The target is the CENP-V/GFA domain-containing protein from sordariomyceta, numbered from the first residue shown: MSQTVRHGSCLCESIQFTVKGEPEKVLLCYCRDCSKNAGGPYQISAKFHATTVKIAKGEDLLRQFTIAKTNSGFEKHKIFCKACGCTLWTIPMSHAGEKYIVRTSLLDGGSVMRVL

The starting binder is an antibody Fv, heavy chain (HC) then light chain (LC), each numbered sequentially along the chain shown: VH: QVQLQQSDAELVKPGASVKISCKASGYTSTDYLIHWAKQKPEQGLEWIGYIDLDDGDTKYNEKFKGKATLTADKSSSTAYMQLNSLTSEDSAVYFCKRYSPAHWGQGTTLTVSS VL: DIQMTQSPASLSVSVGETVTITCRASENGSWPLAWYQQKQGKSPQLLVYAASHLADGVPSRFSGSGSGTQYSLKINSLQSEDFGSYYCQHQFVLRLTFGGGTRLEIK

In silico complex, binder last:
């Protein structure tokens, strides 16, 4: 079976990754955390299963920041590049760490992904 | 509902190679990863690496590069681990496991003896 | 390259006691931590995932907690079937790291 593979990278392009298949959902979020993280009024993200998101280059540059207090009561982990500070995805523990909420702006073609 | 069936125990001589299999059933469309781990008698678990049954992608613990080679047959949903240049340090139980949900195979005992 | 230090390495306790096993990560922000139980001669069985979520069928006397670098598995009111070995497992970018294990023995 052939699935769509999309390529993505951080701002400095030192971290390169792929996502395989279509996202479960494309989300638009206006909450304060997403606004801060995006540097704008909202954040657009695509939900993928963790095993479909793979690092092609720059794995050693990945860092995590944990947001312990959330409305869901579960932690979420912000994954970012230590070299450029670019956030790649968030891992909400409300899904047991099995879903990666990938910022669509980092994906090739991500600007045309629609919120559904 | 994931089931992992590993091949039978092996008794082999030093210097030989062995190939251990792990057959997966009960798949999900998004989780094709098979991880491998080593456990020596009365000791803990060591991660060896993974293989993605869908596309053959592998990742290894640096400690096991050159010792272990992971391959897959997608049509039979079977992962394989070949261990080369066997020594007594390779005598262990070897497990395969799924990433999500976390299910383990029954283990394959490898004994390297002259 | 996160190291997991699990303690204690072994523990002798009686049925009915409460036990806490700890794992400490070498770096802050350890990723989804799992706990496994392994009976002698058997494969590991999942107890806790995502640090604090009980796997299906696991008795409520088990609980996981922690974040950052410090994680614990607590077993309240030990039962005879709880003796065996326990392992924590960290995951980062699909790489796994296991703690050294804790052997839980009767008395």
């Amino acid at each position: 079976m052939s699935q769509t593979v999309r390529h993505g990278s951080c701002l400095c392009e030192s971290i390169q990754f792929t996502v395989k298949g279509e996202p479960e959902k494309v989300l638009l979020c206006y909450c304060r955390d997403c606004s801060k993280n995006a540097g704008g009024p909202y954040q657009i993200s695509a939900k993928f299963h963790a095993t479909t998101v793979k690092i092609a280059k720059g794995e050693d540059l990945l860092r995590q920041f944990t947001i312990a207090k959330t409305n869901s009561g579960f932690e979420k982990h912000k994954i970012f590049c230590k070299a450029c500070g670019c956030t790649l995805w968030t891992i909400p523990m409300s899904h047991a760490g099995e879903k990666y909420i990938v910022r669509t702006s980092l994906l090739d073609g991500g600007s045309v992904m629609r919120v559904l | 509902q994931v089931q992992l069936q590993q091949s039978d125990a092996e008794l082999v001589k030093p210097g030989a190679s062995v190939k251990i299999s792990c057959k997966a059933s009960g798949y999900t469309s998004t989780d094709y990863l098979i991880h491998w781990a080593k456990q020596k008698p009365e000791q803990g678990l060591e991660w060896i690496g993974y293989i993605d049954l869908d596309d053959g992608d592998t990742k290894y613990n640096e400690k096991f590069k050159g010792k272990a080679t992971l391959t897959a047959d997608k049509s039979s949903s079977t992962a394989y681990m070949q261990l080369n240049s066997l020594t007594s340090e390779d005598s262990a139980v070897y497990f395969c496991k799924r990433y999500s949900p976390a299910h383990w195979g029954q283990g394959t005992t490898l004994t390297v003896s002259s | 390259d996160i190291q997991m230090t699990q303690s204690p390495a072994s523990l002798s306790v009686s049925v009915g006691e409460t036990v806490t096993i700890t794992c400490r990560a070498s770096e802050n922000g350890s990723w989804p931590l799992a706990w496994y139980q392994q009976k002698q001669g058997k494969s590991p069985q999942l107890l806790v995932y995502a640090a604090s979520h009980l796997a299906d069928g696991v008795p409520s006397r088990f609980s996981g907690s922690g974040s950052g670098t410090q994680y614990s598995l607590k077993i309240n009111s030990l039962q005879s079937e709880d003796f065996g070995s326990y392992y924590c497992q960290h995951q980062f970018v699909l790489r796994l790291t296991f703690g050294g294990g804790t052997r839980l023995e009767i008395k």

Everything said here about structure and binding is computed by structure prediction; none of it has been measured.

## Mutant 1: HC Tyr99Phe

HC Tyr99Phe is predicted to strengthen binding to the target, and it becomes the current lead. Residue 99 sits in CDR-H3, where the starting tyrosine lies against the target's His49, Ala50 and Thr51. Phenylalanine keeps all three contacts and adds one with the target's Glu98. The only chemical difference is the hydroxyl, which had no hydrogen bond to the target in the model. A likely reason for the gain is that a polar group no longer has to be buried without a partner, while the aromatic ring stays.

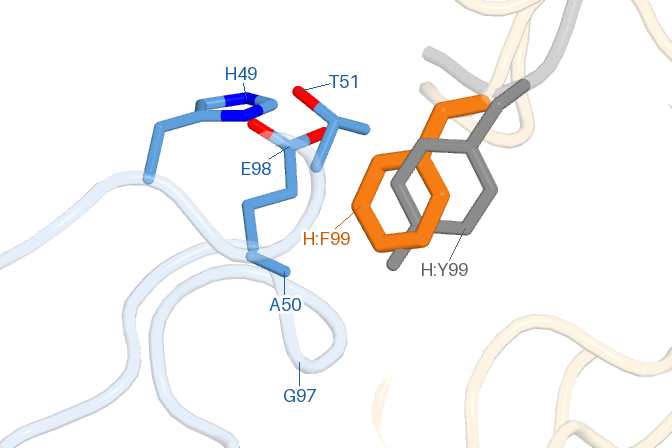
Close-up of HC Tyr99Phe, with the old side chain in gray, the new one in orange and the target's His49, Ala50, Thr51, Gly97 and Glu98 in blue. In every panel, a dashed line is a polar contact in that particular model; the discussion ignores those that don't recur across predictions.

## Mutant 2: HC Asp57Val

The predicted binding outcome for HC Asp57Val, with the current lead as the point of comparison, is a wash, so the mutation is not carried forward. Asp57 is in CDR-H2 and forms a salt bridge with the target's Lys54. Valine cannot do that; it rests against the lysine side chain instead. Elsewhere, HC Asp52 now also packs against Lys54, LC Ser30 gains a backbone hydrogen bond to the target's His77, and LC Leu94 touches the target's Thr51. Perhaps these small gains offset the lost charge pair, with Asp52 still close by to answer the lysine's positive charge.

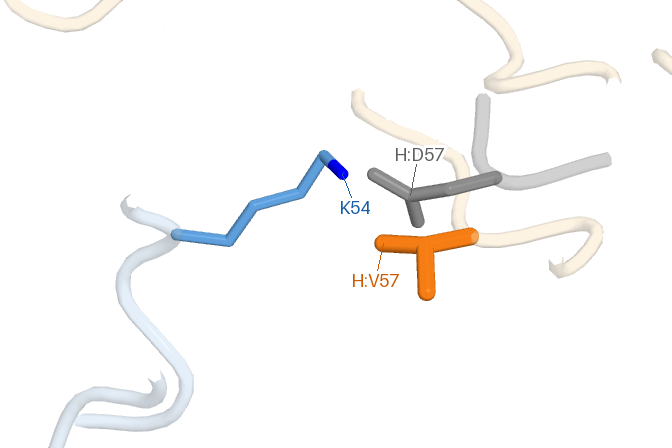
Close-up of HC Asp57Val beside the target's Lys54.

## Mutant 3: LC Gly29Arg + LC Ser30Val

In the modelled complex with the target, the LC Gly29Arg + LC Ser30Val variant binds more favorably than the current lead and replaces it. Both residues are in CDR-L1, where the original glycine and serine make only slight contact with the target's Gln64. The new arginine comes near the target's Arg63, a pairing of like charges that should not help by itself. Val30 makes light contact with Gln64 and His77. Next door, LC Trp31 gains a contact with the target's Tyr100, while HC Lys59 loses its salt bridge to the target's Glu59. The contacts do not clearly account for the improvement, and since the two mutations arrive together, neither can be credited alone.

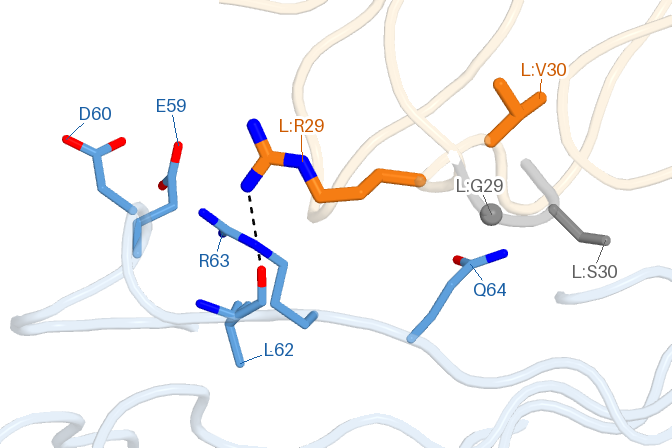
Close-up of LC Gly29Arg + LC Ser30Val, with the old binder laid onto the new pose and the target's Glu59, Asp60, Leu62, Arg63 and Gln64 drawn.

## Mutant 4: LC Leu94Phe

With LC Leu94Phe, the predicted affinity of the binder for the target falls, and the current lead stands. Leu94 is in CDR-L3 and lies against the target's Lys54. Phenylalanine keeps that contact and adds Ala50 and Thr51, so by contacts alone it looks like an improvement. One possible reason it is not is size: the larger ring may fit only at some cost to its surroundings, though the contacts themselves show no such cost.

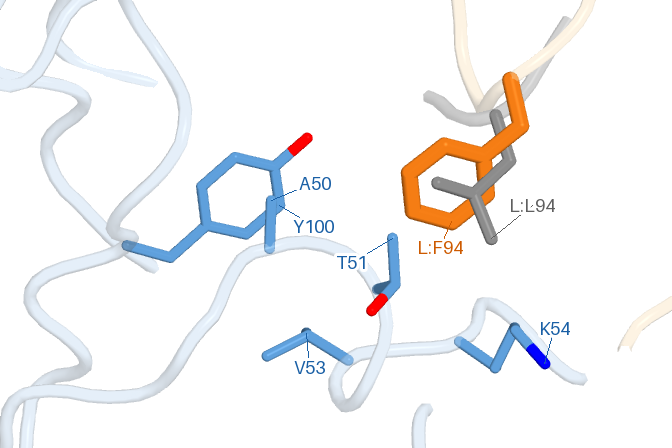
Close-up of LC Leu94Phe with the target's Ala50, Thr51, Val53, Lys54 and Tyr100.

## Mutant 5: LC Pro32Phe + LC Val93Asn

LC Pro32Phe + LC Val93Asn is predicted to strengthen binding to the target, and the pair is carried forward as the current lead. Pro32, in CDR-L1, only grazes the target's Met93 and Ala96; phenylalanine settles firmly against Ala96. Val93, in CDR-L3, packs against the target's Ile55 and Glu59. Asparagine keeps both contacts and adds a hydrogen bond to Glu59. HC Lys59 also regains its salt bridge to Glu59, and HC Asp31 now touches the target's His49. A polar side chain facing a glutamate and a larger nonpolar one facing an alanine are both sensible matches, but this mutant cannot say which matters more.

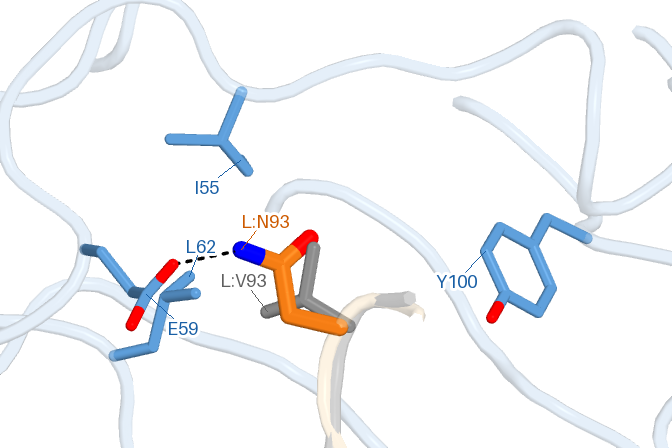
Close-up of LC Val93Asn with the target's Ile55, Glu59, Leu62 and Tyr100.

## Mutant 6: HC Phe99Ile + LC Arg95Asn

The predicted binding outcome for HC Phe99Ile + LC Arg95Asn, with the current lead as the point of comparison, is a heavy loss, and neither mutation is kept. In CDR-H3, Phe99 covers the target's His49, Ala50, Thr51 and Glu98; isoleucine only brushes Thr51. In CDR-L3, Arg95 forms a salt bridge with the target's Glu59, which asparagine replaces with an uncharged hydrogen bond. The damage spreads to CDR-H1, where HC Thr30 loses its backbone hydrogen bond to Thr51 and both Thr30 and Asp31 lose touch with His49. The smaller, non-aromatic side chain probably fills the site poorly, but the weakened charge pair may contribute too.

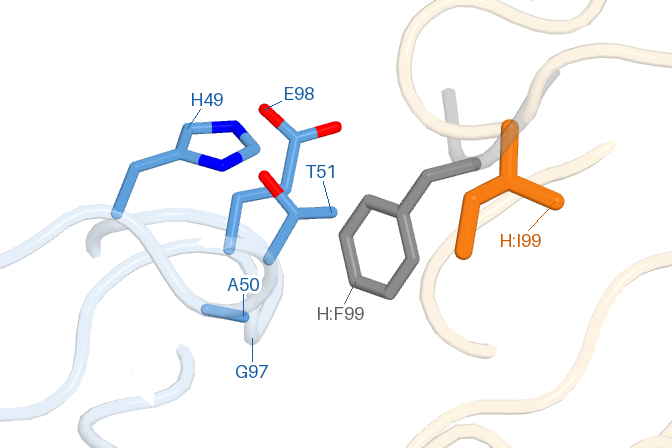
Close-up of HC Phe99Ile with the target's His49, Ala50, Thr51, Gly97 and Glu98.

## Mutant 7: HC Phe99Leu + LC Phe32Tyr

In the modelled complex with the target, the HC Phe99Leu + LC Phe32Tyr variant binds far less favorably than the current lead, which remains in place. Leu99 has no lasting contact with the target, so everything Phe99 held is gone. Tyr32, by contrast, still lies against the target's Ala96, as Phe32 did. New polar contacts, a salt bridge from HC Asp55 to the target's Lys54 and a hydrogen bond from HC Ser100 to Glu98, do not rescue the prediction. LC Leu94 also loses its contact with Lys54. The contacts point to position 99 as the likelier source of the loss, though the pairing prevents a firm assignment.

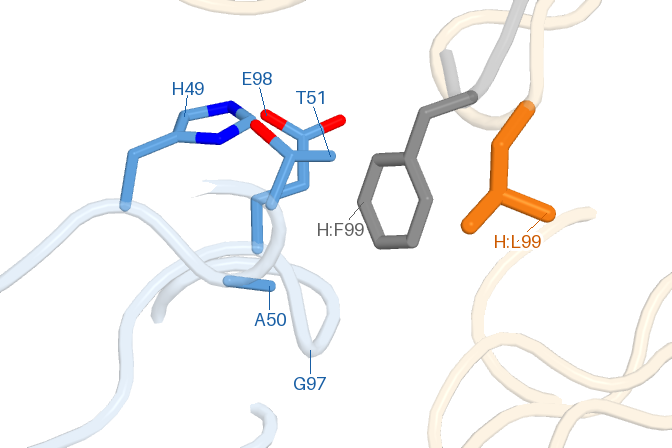
Close-up of HC Phe99Leu with the target's His49, Ala50, Thr51, Gly97 and Glu98.

## Mutant 8: HC Leu33Phe + LC Phe92Tyr

With HC Leu33Phe + LC Phe92Tyr, the predicted affinity of the binder for the target falls, and the current lead is unchanged. Leu33, in CDR-H1, packs against the target's Thr51; phenylalanine does the same and reaches Lys54. Phe92, in CDR-L3, packs against the target's Glu59 and Leu62, but tyrosine makes only faint contact there and with Gln64. HC Lys59 loses its salt bridge to Glu59, LC Asn93 its contact with Ile55, and LC Leu94 its contact with Lys54. A plausible reading is that the added hydroxyl suits the neighborhood of Leu62 poorly, but the share belonging to each mutation is unknown.

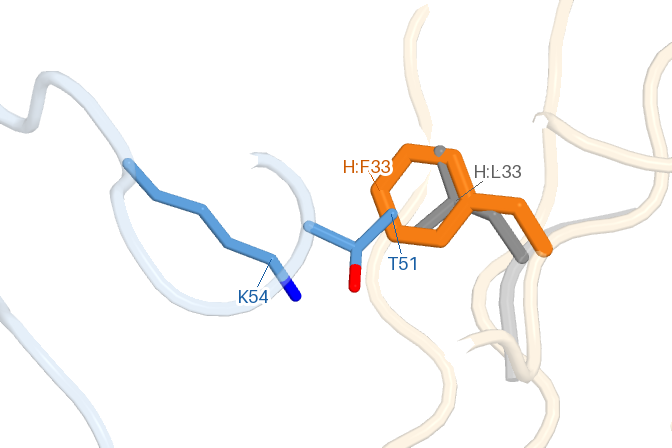
Close-up of HC Leu33Phe with the target's Thr51 and Lys54.

## Mutant 9: HC Leu33Glu

HC Leu33Glu is predicted to weaken binding to the target severely, and it is dropped. Here the mutation stands alone, so the result belongs to position 33. Glutamate still touches the target's Thr51 and even gains a salt bridge with Lys54. Yet HC Thr30 loses its backbone hydrogen bond to Thr51 and its contact with His49, and HC Asp31 gives up His49 for a backbone hydrogen bond to Thr51. The likely lesson is that placing a charge where a nonpolar side chain was packed costs more than one new salt bridge returns.

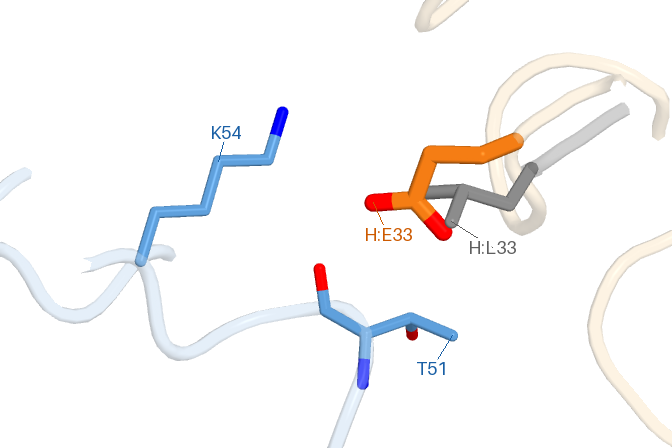
Close-up of HC Leu33Glu with the target's Thr51 and Lys54.

## Mutant 10: LC His53Arg + LC Asn93Ala

The predicted binding outcome for LC His53Arg + LC Asn93Ala, with the current lead as the point of comparison, is a wash, so the lead stays as it is. His53, in CDR-L2, packs against the target's Phe74. Arginine keeps that contact, adds Ala96, and hydrogen-bonds to the backbone of the target's Met93 and Ser94. Over in CDR-L3, Ala93 loses the hydrogen bond to Glu59 and the contact with Ile55. Arginine's gains may be paying for alanine's losses, though the two effects cannot be separated here.

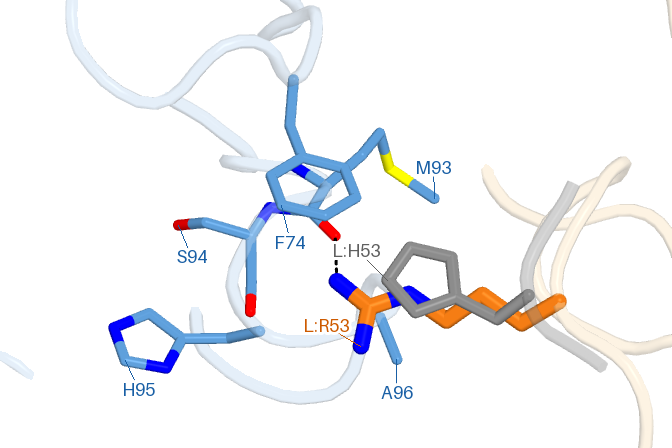
Close-up of LC His53Arg with the target's Phe74, Met93, Ser94, His95 and Ala96.

## Mutant 11: HC Phe99Ser + HC Ser100Gly

In the modelled complex with the target, the HC Phe99Ser + HC Ser100Gly variant binds far less favorably than the current lead, and neither mutation is kept. Ser99 retains only a glancing contact with the target's Thr51. Gly100 touches Glu98 as lightly as Ser100 did. As with isoleucine at position 99, HC Thr30 loses its backbone hydrogen bond to Thr51, and Thr30 and Asp31 both come away from His49. A small polar side chain probably cannot replace the bulk of an aromatic ring, and the contacts show little change at position 100.

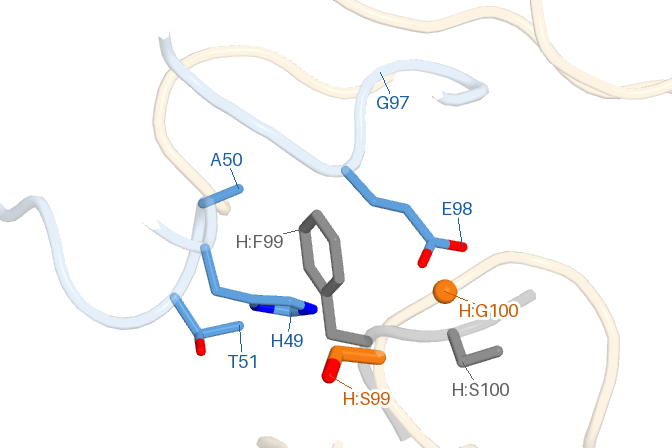
Close-up of HC Phe99Ser + HC Ser100Gly with the target's His49, Ala50, Thr51, Gly97 and Glu98.

## Mutant 12: LC His53Arg + LC Leu94Gly

With LC His53Arg + LC Leu94Gly, the predicted affinity of the binder for the target stays where it was, and the current lead holds. Arg53 makes the same contacts as before: Phe74, Ala96 and the backbone of Met93 and Ser94. Gly94 has no side chain to rest on the target's Lys54, and the contact disappears. HC Asp55 picks up a salt bridge with Lys54, and LC Asn93 touches Leu62. Again, new polar contacts may be balancing a lost nonpolar one.

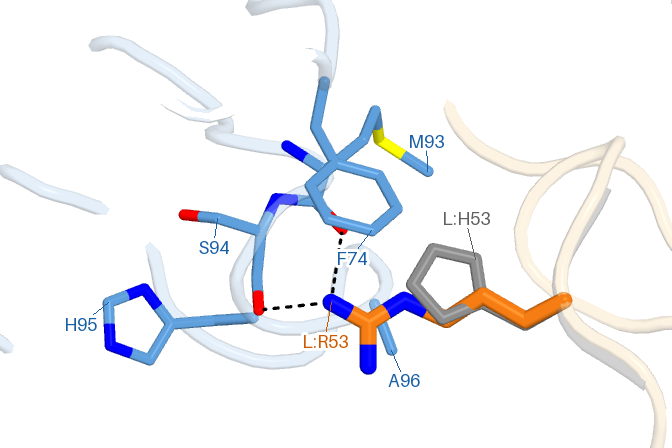
Close-up of LC His53Arg with the target's Phe74, Met93, Ser94, His95 and Ala96.

## Mutant 13: HC Ala102Pro + LC Asn93Val

HC Ala102Pro + LC Asn93Val is predicted to weaken binding to the target, so the current lead remains. Residue 102, in CDR-H3, has no lasting contact with the target before or after. Val93 restores the starting residue: it still packs against the target's Ile55 and Glu59 but lacks asparagine's hydrogen bond to Glu59. HC Lys59 loses its salt bridge to Glu59, HC Thr30 its contact with His49, and HC Phe99 its contact with Glu98. Losing polar partners for Glu59 is a reasonable suspect, but proline's effect on the loop cannot be ruled out.

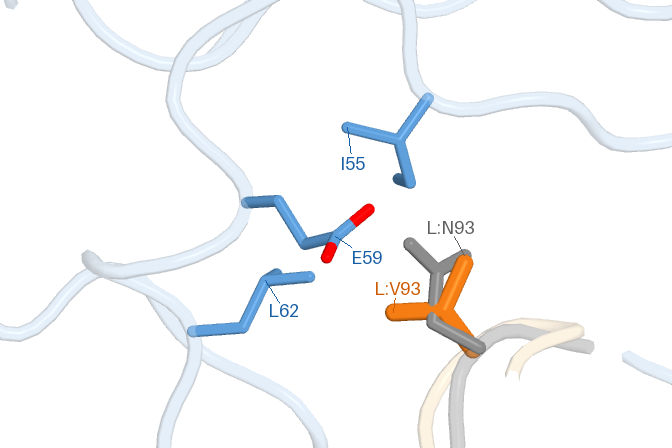
Close-up of LC Asn93Val with the target's Ile55, Glu59 and Leu62.

## Mutant 14: HC Asp57Tyr + HC Pro101Thr

The predicted binding outcome for HC Asp57Tyr + HC Pro101Thr, with the current lead as the point of comparison, is a loss, and the lead is kept. Tyr57 packs against the target's Lys54 but gives up aspartate's salt bridge. Pro101, in CDR-H3, grazes Glu98, and threonine loses even that. Valine at position 57 also lost the charge pair without a predicted penalty, so the missing salt bridge alone is a weak explanation. Tyrosine's bulk or the change at 101 may be responsible.

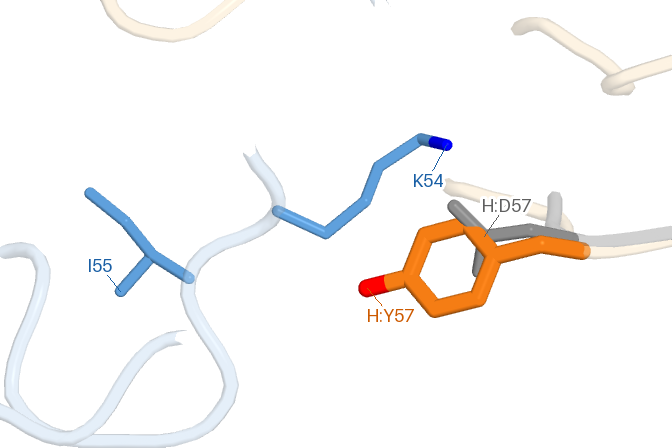
Close-up of HC Asp57Tyr with the target's Lys54 and Ile55.

## Mutant 15: LC Val30Phe + LC Gln91Ser

In the modelled complex with the target, the LC Val30Phe + LC Gln91Ser variant binds less favorably than the current lead and is set aside. Position 30 keeps its backbone hydrogen bond to the target's Gln64 with either side chain. Gln91, in CDR-L3, touches the target's Tyr100 slightly; the shorter serine does not reach it. LC Trp31, between the two loops' contacts, loses its hydrogen bond to Gln64. That loss may explain part of the result, but not which mutation causes it.

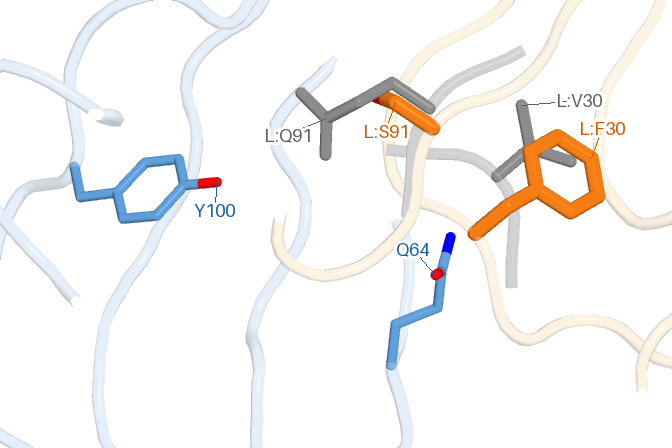
Close-up of LC Val30Phe + LC Gln91Ser with the target's Gln64 and Tyr100.

## The best design

The overall best is the lead established by mutant 5. It carries HC Tyr99Phe, LC Gly29Arg, LC Ser30Val, LC Pro32Phe and LC Val93Asn, and is predicted to bind far better than the starting antibody: VH: QVQLQQSDAELVKPGASVKISCKASGYTSTDYLIHWAKQKPEQGLEWIGYIDLDDGDTKYNEKFKGKATLTADKSSSTAYMQLNSLTSEDSAVYFCKRFSPAHWGQGTTLTVSS VL: DIQMTQSPASLSVSVGETVTITCRASENRVWFLAWYQQKQGKSPQLLVYAASHLADGVPSRFSGSGSGTQYSLKINSLQSEDFGSYYCQHQFNLRLTFGGGTRLEIK

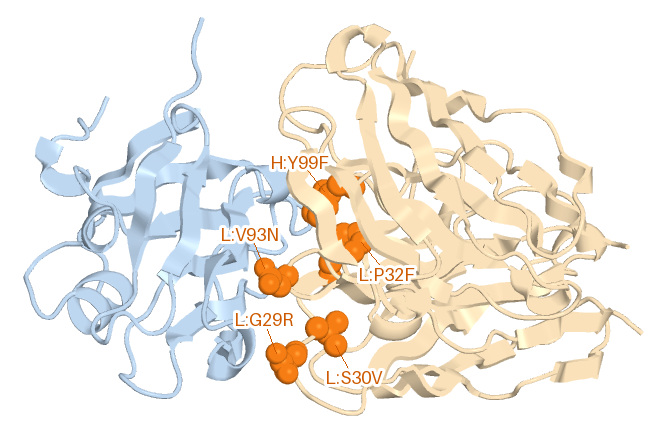
The whole final complex, with the target in pale blue, the binder in pale orange and the side chains that differ from the start as orange spheres.

## What this target wants from a binder

The predictions favor an aromatic side chain at HC 99, against the target's His49, Ala50, Thr51 and Glu98. Phenylalanine does better than tyrosine, and every mutant with isoleucine, leucine or serine there falls far behind, although each carried a second mutation. Beside it, HC 33 should stay nonpolar: glutamate alone is very costly, and phenylalanine offers no evident benefit.

The target's Lys20 and Lys54 call for acidic partners, which the modelled interface supplies through HC Asp52, Asp54, Asp55 and Asp57. The first three were never varied. Asp57 seems replaceable by valine, while tyrosine there came with a loss in a pair.

The target's Glu59 favors basic or hydrogen-bonding partners: HC Lys59, LC Arg95 and LC Asn93. Asparagine at LC 93 looks like a sound choice, but its value was never isolated.

On the light chain, the predictions favor arginine and valine together at 29 and 30, and an aromatic at 32 against Ala96. LC Trp31 spans the target's Leu62, Ile79, Trp89, Ile91 and Tyr100, and is best left undisturbed. LC 53 appears to accept histidine or arginine. LC 94 tolerates glycine alongside Arg53 but not phenylalanine, so added bulk there is best avoided.

More contacts did not reliably mean better predicted binding. Matching size and polarity to each site is the safer guide.